Exploring an antibody interface on an OB-fold protein

The starting design is an antibody Fv that lies across an acidic face of its target, a nucleic acid-binding OB-fold protein of the tRNA/helicase type, possibly one domain of a larger protein. Every structure and binding effect described here is a prediction, and nothing has been measured.

Target sequence: MSTERPTPPDGYEQFESEDPDSDVPTVELGPGDVLEGLVLDLTEGEGEYGPWYRLKIKDESRGVVRYFAKDEVKRAAASDSIEVGEQIWVAMDTDEVTLERDDGSTHDYNPTMVAFPGGD

Starting design: VH: EVQLVESGGGLVQPKGSLKLSCAASGFTFSDSAMNWVRQAPGKGLEWVARILSKRRNYATYYADSVKDRFTISRDDSQSMLYLQMNNLKTEDTAMYYCVREATLKYNGRIRKLIAYWGQGTLVTVSA VL: DIQMTQSTSSLSASLGDRVTISCRASQDILNFLNWYQQKPDGTVKVLIYYANIKGSGVPSRFSGSGSGTDYSLTISNLEQEDIATYFCQQDFGQFFTFGGGTKLEIK

This is the structural model for those sequences.
Amino acid sequence: MSTERPTPPDGYEQFESEDPDSDVPTVELGPGDVLEGLVLDLTEGEGEYGPWYRLKIKDESRGVVRYFAKDEVKRAAASDSIEVGEQIWVAMDTDEVTLERDDGSTHDYNPTMVAFPGGD
Amino acid sequence: EVQLVESGGGLVQPKGSLKLSCAASGFTFSDSAMNWVRQAPGKGLEWVARILSKRRNYATYYADSVKDRFTISRDDSQSMLYLQMNNLKTEDTAMYYCVREATLKYNGRIRKLIAYWGQGTLVTVSA
Amino acid sequence: DIQMTQSTSSLSASLGDRVTISCRASQDILNFLNWYQQKPDGTVKVLIYYANIKGSGVPSRFSGSGSGTDYSLTISNLEQEDIATYFCQQDFGQFFTFGGGTKLEIK
Repeated sequence: MSTERPTPPDGYEQFESEDPDSDVPTVELGPGDVLEGLVLDLTEGEGEYGPWYRLKIKDESRGVVRYFAKDEVKRAAASDSIEVGEQIWVAMDTDEVTLERDDGSTHDYNPTMVAFPGGD
Repeated sequence: EVQLVESGGGLVQPKGSLKLSCAASGFTFSDSAMNWVRQAPGKGLEWVARILSKRRNYATYYADSVKDRFTISRDDSQSMLYLQMNNLKTEDTAMYYCVREATLKYNGRIRKLIAYWGQGTLVTVSA
Repeated sequence: DIQMTQSTSSLSASLGDRVTISCRASQDILNFLNWYQQKPDGTVKVLIYYANIKGSGVPSRFSGSGSGTDYSLTISNLEQEDIATYFCQQDFGQFFTFGGGTKLEIK
């Protein structure tokens, strides 16, 4: 059984967003990589694997790139700790950490770290 | 309902000191960045100082006109914002507003806004 | 420091007019530009944020526009309640800056 989809009343225009940054390259960090620069934008959404956060960063060496937040960067975005217009330092550690899952299995990964300017 | 109530204004002589307070309620104070904004009589708005949330280690920022003379601070356990003003000048005469930042989300974009303003407390610096 | 300039300090207009208030930044602020209304009683309310998004409860006759260094607030069909001073403000970064304000009066 289908339900009738509501539609806007006469005189309203429904808003549907577009991703204005679709042409901005997305960077993936590997161990030892650093992404450092000015945060130009911060975007959130809901994806196939849960919520995501994406930064647009003007990195000196790479130019303007997008970065999907992981680990501490994702936690910082989720807690409203990332400031647009501020310098940010993001790095993937060369040291791995081991996680043990509830079923006893393990996996290793290289955590991503974040740092911010310390203020005046 | 967000409420911000400033106090501690008054008449003070040049080179004097004064400490302003702002009692906050209606939100989780420790999650918010807080600001002081002032307005001299008959003049425009001037941002004075900003203090970030606990998660950002209470980082502080000052307008050049007040740097090294004013100190912004907060007490999250009492939900209080403070402004210690030292070496006051006649140019510091103004209404001082306590202002809370809010995070707004619009079409997936995350923005900060100095959205909630108190009524202000008047500081008059006069010989 | 990013400086914000409102070149018109006061403006007189008639009810029903369309008025435009300008604001210029000393550098590109990437649409991180807000507009505030201060009523004669001193009450401050956000009208527009991120250059063109209306704040909650703001009448449709208010609109924001611009990019880069040049921004505008437009009030269409001016009403008596619009007597106020209008400030632009940048929030690109850790240091906020207001324009000098534009006082709007009804003839």

Residues are numbered sequentially along each chain, not by an antibody numbering scheme. In CDR-H3, heavy-chain G108 and I110 make backbone hydrogen bonds with target E44 and L42 on a strand, while heavy-chain K105, R111 and K112 form salt bridges with target E44, D41 and E83, respectively. In CDR-H2, heavy-chain R50 also pairs with target E83, and heavy-chain R56 with target E86. The heavy-chain framework meets the target's tail at G119 and D120, and light-chain F32 and F92 cover target L38, V84 and G85.

Each variant is made from the baseline, the best design so far, and replaces it only when predicted to bind more tightly.

What happens with heavy-chain R55E, Y106R and G108E together? The variant is predicted to bind far more weakly. In the baseline, heavy-chain R55 rests on target S79 and hydrogen bonds to its backbone, heavy-chain G108 pairs with the backbone of target E44, and heavy-chain Y106 has no lasting contact. The variant has no reliable pose to compare. Adding glutamates against an acidic surface plausibly causes repulsion, but no single substitution can be blamed.

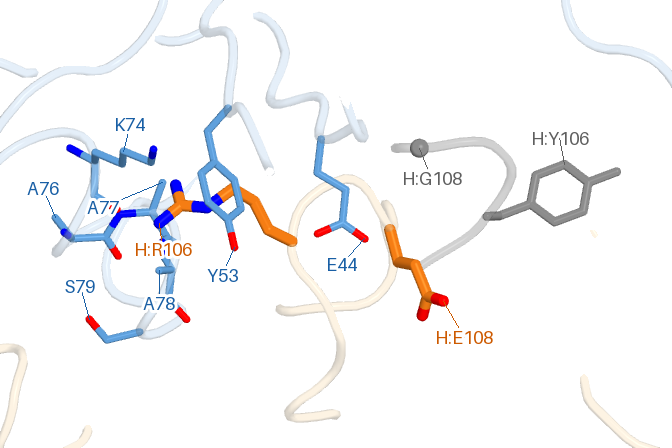
Heavy-chain Y106R and G108E, laid onto the baseline pose near target E44, Y53 and S79, with old side chains gray, new ones orange and target residues blue. Only one of the repeated predictions is pictured each time, with dashes for its possible hydrogen bonds; the text goes by what most predictions agree on, which may be fewer bonds.

How does heavy-chain R56Q fare alongside light-chain L30Q and F92L? Predicted binding is much weaker, and the variant's placement is uncertain. Besides its salt bridge, heavy-chain R56 lies against target S81 and F116 and hydrogen bonds to the S81 backbone. Light-chain F92 covers target L38 and G85, while light-chain L30 only grazes target L40. Glutamine lacks arginine's charge and reach, which makes R56Q a suspect, though it is not tested alone.

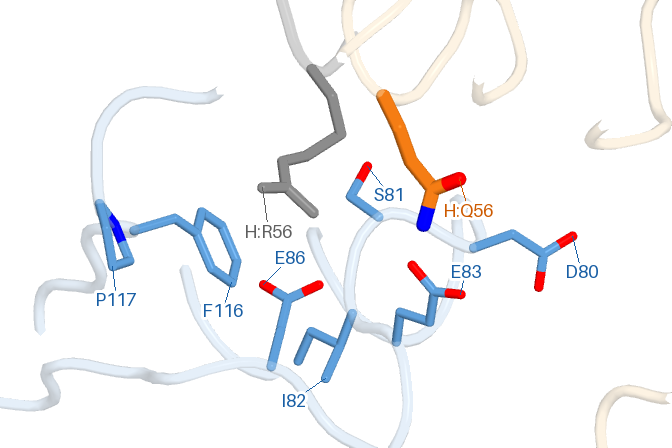
Heavy-chain R56Q beside target S81, E86 and F116.

What does heavy-chain K105N do by itself? Predicted binding stays about the same. The CDR-H3 lysine's salt bridge with target E44 becomes a hydrogen bond, and the asparagine still lies against that glutamate. A neutral polar partner seems sufficient here.

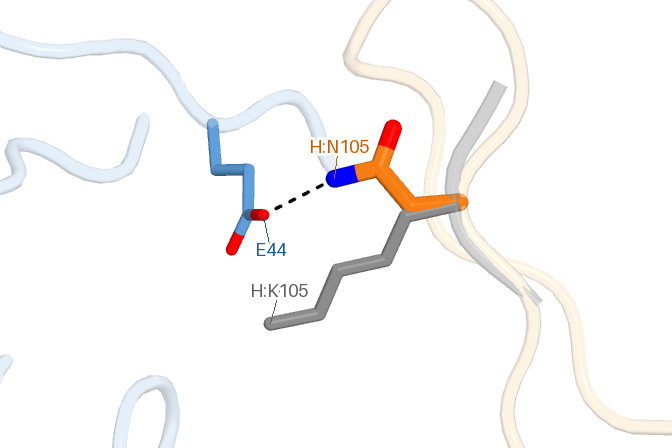
Heavy-chain K105N next to target E44.

And light-chain L30Y, in CDR-L1? This variant is predicted to bind about as tightly as the baseline. The larger tyrosine settles against target L40, which leucine only brushes. Hydrogen bonds also appear from heavy-chain Y61 to target E86 and between the backbones of light-chain G93 and target V84. Why these gains bring no benefit is unclear.

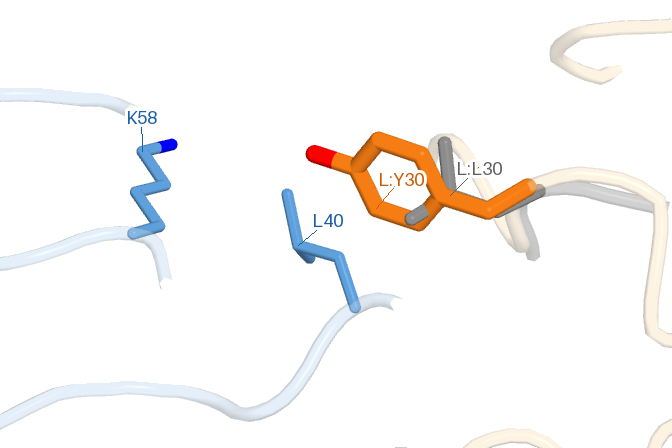
Light-chain L30Y with target L40 and K58.

What about heavy-chain R56Y and G108N with light-chain F92M? The combination is predicted to bind much more weakly, and no dependable pose emerges. Tyrosine cannot reproduce the salt bridge from heavy-chain R56 to target E86. A side chain in place of heavy-chain G108 might also strain the backbone pairing with target E44, and methionine changes the surface offered to target L38. Any of these could contribute.

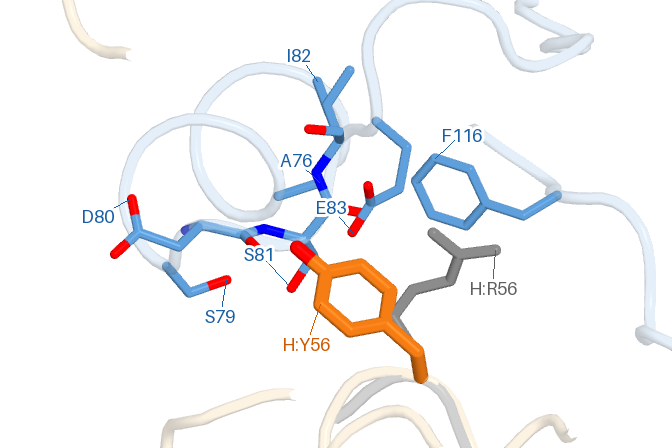
Heavy-chain R56Y, laid onto the baseline pose near target S81, E83 and F116.

Where do heavy-chain G108W and light-chain F92Q and G93S lead? They give far weaker predicted binding, again without a trustworthy pose. Tryptophan adds bulk at the backbone contact with target E44, glutamine puts a polar group by target L38, and serine enlarges a residue that skims target V84 and G85. Every variant replacing heavy-chain G108 has fared badly, suggesting a need for glycine's small size or flexibility, but each carries other substitutions too.

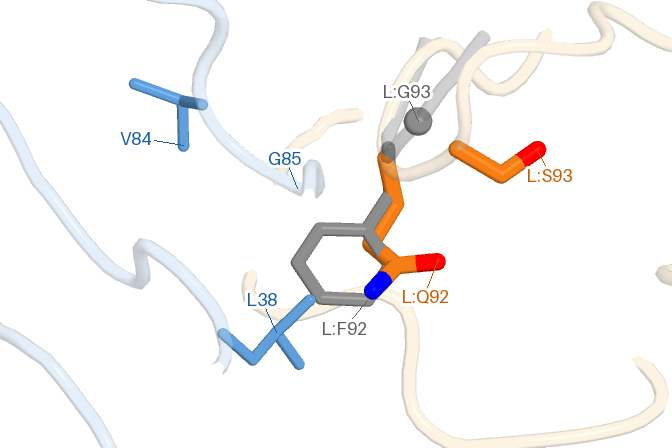
Light-chain F92Q and G93S, laid onto the baseline pose by target L38, V84 and G85.

How do heavy-chain I110H and K112N behave with light-chain F92V? Predicted binding is essentially unchanged. Histidine keeps the isoleucine's backbone bond to target L42, loses contact with target Y53 and adds a hydrogen bond to target E44. Asparagine gives up the salt bridge with target E83 but stays against it and bonds to the backbone of target V84. Valine only just reaches target L38 and G85. New contacts from heavy-chain Y61 and Y62 to the target's tail may help offset the losses.

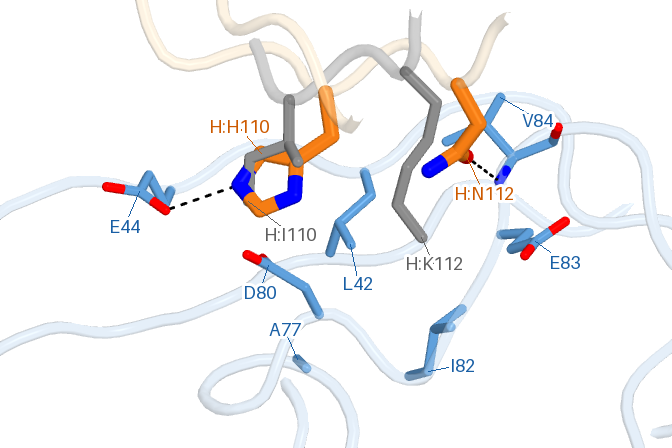
Heavy-chain I110H and K112N among target L42, E44, E83 and V84.

What comes of heavy-chain R55I, Y106L and R111S? The prediction shows no real shift in binding. Isoleucine loses the hydrogen bond to target S79, serine loses the salt bridge with target D41, and leucine, like the tyrosine before it, has no persistent contact. Both arginines appear dispensable here, although a new salt bridge from heavy-chain K105 to target D80 may compensate.

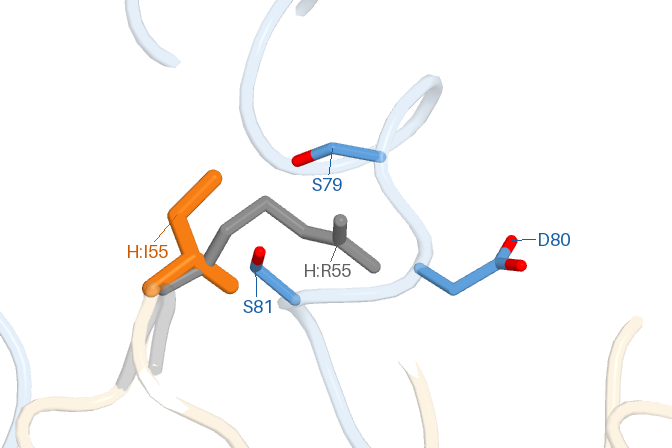
Heavy-chain R55I near target S79, D80 and S81.

Do heavy-chain N107F and R111Y with light-chain F32N make a difference? Predicted binding remains comparable. Heavy-chain position 107 has no stable contact before or after, tyrosine drops the salt bridge with target D41, and asparagine keeps only a slight touch on target V84. Light-chain G93 gains a backbone bond to that valine. Once more, heavy-chain R111 seems optional.

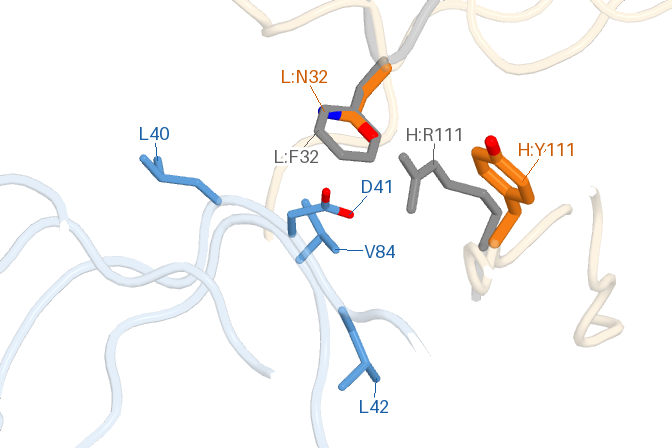
Light-chain F32N and heavy-chain R111Y with target L40, D41 and V84.

What is the effect of heavy-chain S53K, in CDR-H2? The variant is predicted to bind more tightly and becomes the baseline. Serine makes no sustained contact, whereas lysine reaches the backbone of target S79 and D80, where a helix gives way to a loop. Carbonyls at the end of a helix are good acceptors for a positive amine, which probably explains the gain. Light-chain Q94 also comes to rest on target E83.

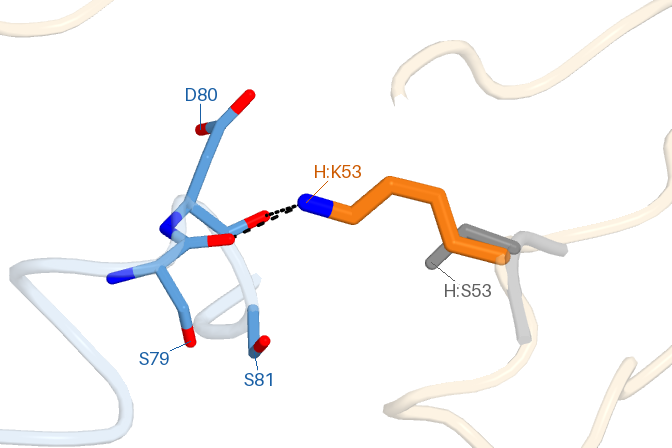
Heavy-chain S53K beside target S79, D80 and S81.

How does this baseline respond to heavy-chain K112Y? The variant is predicted to bind far more weakly. Tyrosine lies against target D80 and E83 but cannot form the lysine's salt bridge with E83. Light-chain F92 also loses target G85, and light-chain Q94 loses its hydrogen bond to target E86. Since asparagine was tolerated here in an earlier combination, lost charge may be only part of the explanation. A bulky ring among acidic residues may also disturb neighbouring contacts.

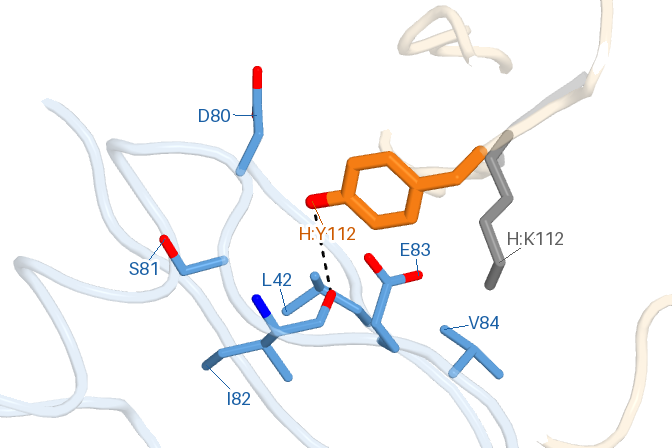
Heavy-chain K112Y near target D80, E83 and V84.

What follows from heavy-chain R109S and I110R with light-chain Q94N? This variant is predicted to bind more tightly, and all three substitutions are carried forward. Arginine at heavy-chain 110 keeps the backbone bond and packing with target L42. It gives up target Y53 but forms salt bridges with target E44 and D80 and a hydrogen bond to the backbone of target A77. Serine surrenders the salt bridge that heavy-chain R109 makes with target D41 in the baseline. Asparagine retains the hydrogen bond to target E86 with less packing, and heavy-chain K67 now touches target D120. Placing positive charge between two carboxylates is an attractive explanation, but I110R is not isolated.

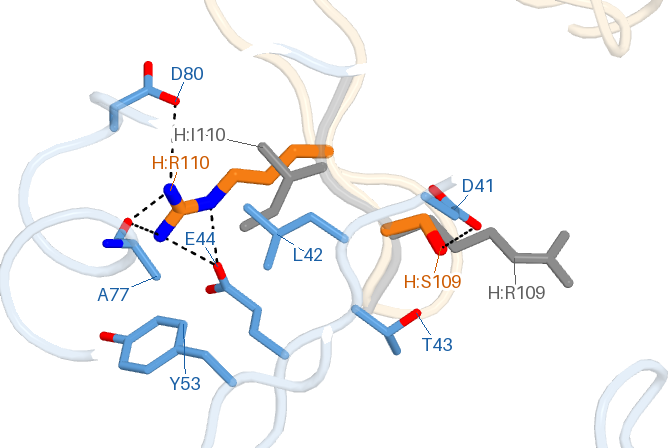
Heavy-chain I110R and R109S with target D41, L42, E44, A77 and D80.

And heavy-chain A33V paired with light-chain F95H? Tighter binding is predicted, so the pair joins the baseline. Valine in CDR-H1 brushes target E83, where alanine has no regular contact. In CDR-L3, histidine hydrogen bonds to target D120, which phenylalanine only leans on, and a polar ring should suit that acidic residue better. Heavy-chain L52 and Y61 gain packing on target E83 and D120, respectively, and heavy-chain K112 bonds to the backbone of target V84. The credit cannot be divided between the substitutions.

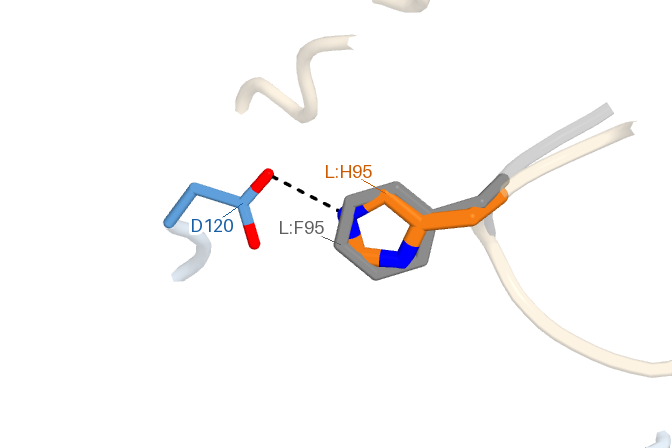
Light-chain F95H next to target D120.

What does light-chain F92V do on its own? It leaves predicted binding roughly level, and the baseline stands. Phenylalanine here covers target L38, V84 and G85, while valine holds only L38. Elsewhere, heavy-chain K53 trades its bond to target S79 for a salt bridge with target D80, and heavy-chain Y61 gains hydrogen bonds to the target's tail as some packing is lost. An aromatic ring appears unnecessary at this position.

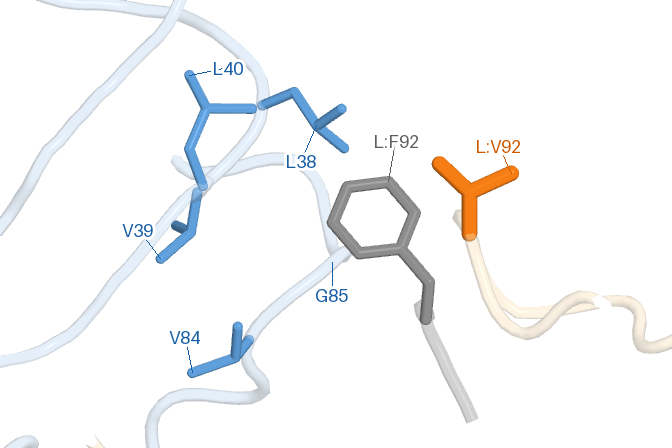
Light-chain F92V with target L38, V84 and G85.

The best design overall carries heavy-chain A33V, S53K, R109S and I110R and light-chain Q94N and F95H. It has a confidently modelled interface and is predicted to bind far more tightly than the starting design.

Final design: VH: EVQLVESGGGLVQPKGSLKLSCAASGFTFSDSVMNWVRQAPGKGLEWVARILKKRRNYATYYADSVKDRFTISRDDSQSMLYLQMNNLKTEDTAMYYCVREATLKYNGSRRKLIAYWGQGTLVTVSA VL: DIQMTQSTSSLSASLGDRVTISCRASQDILNFLNWYQQKPDGTVKVLIYYANIKGSGVPSRFSGSGSGTDYSLTISNLEQEDIATYFCQQDFGNHFTFGGGTKLEIK

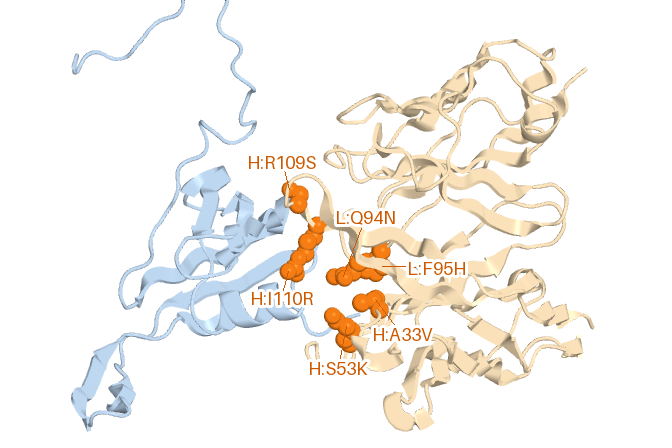
The whole final complex, with the target pale blue, the binder pale orange and side chains that differ from the start as orange spheres.

For this target, the predictions favor long, positive side chains placed where they reach carboxylates or backbone carbonyls. The clearest case is heavy-chain K53 at target S79 and D80. The favored arrangement also has heavy-chain R110 between target E44 and D80, heavy-chain R50 and K112 at target E83, and heavy-chain R56 at target E86. Light-chain N94 and H95 supply polar partners for target E86 and D120, and a hydrophobic residue at light-chain 92, even a small one, suits target L38.

The predictions also favor preserving the backbone pairing of heavy-chain G108 and R110 with the target strand, while heavy-chain 105 and 111 can do without their charge. They argue against tyrosine at heavy-chain 112 and, less certainly because the evidence comes from combinations, against replacing heavy-chain R56 or G108 or adding acidic residues to this already acidic interface.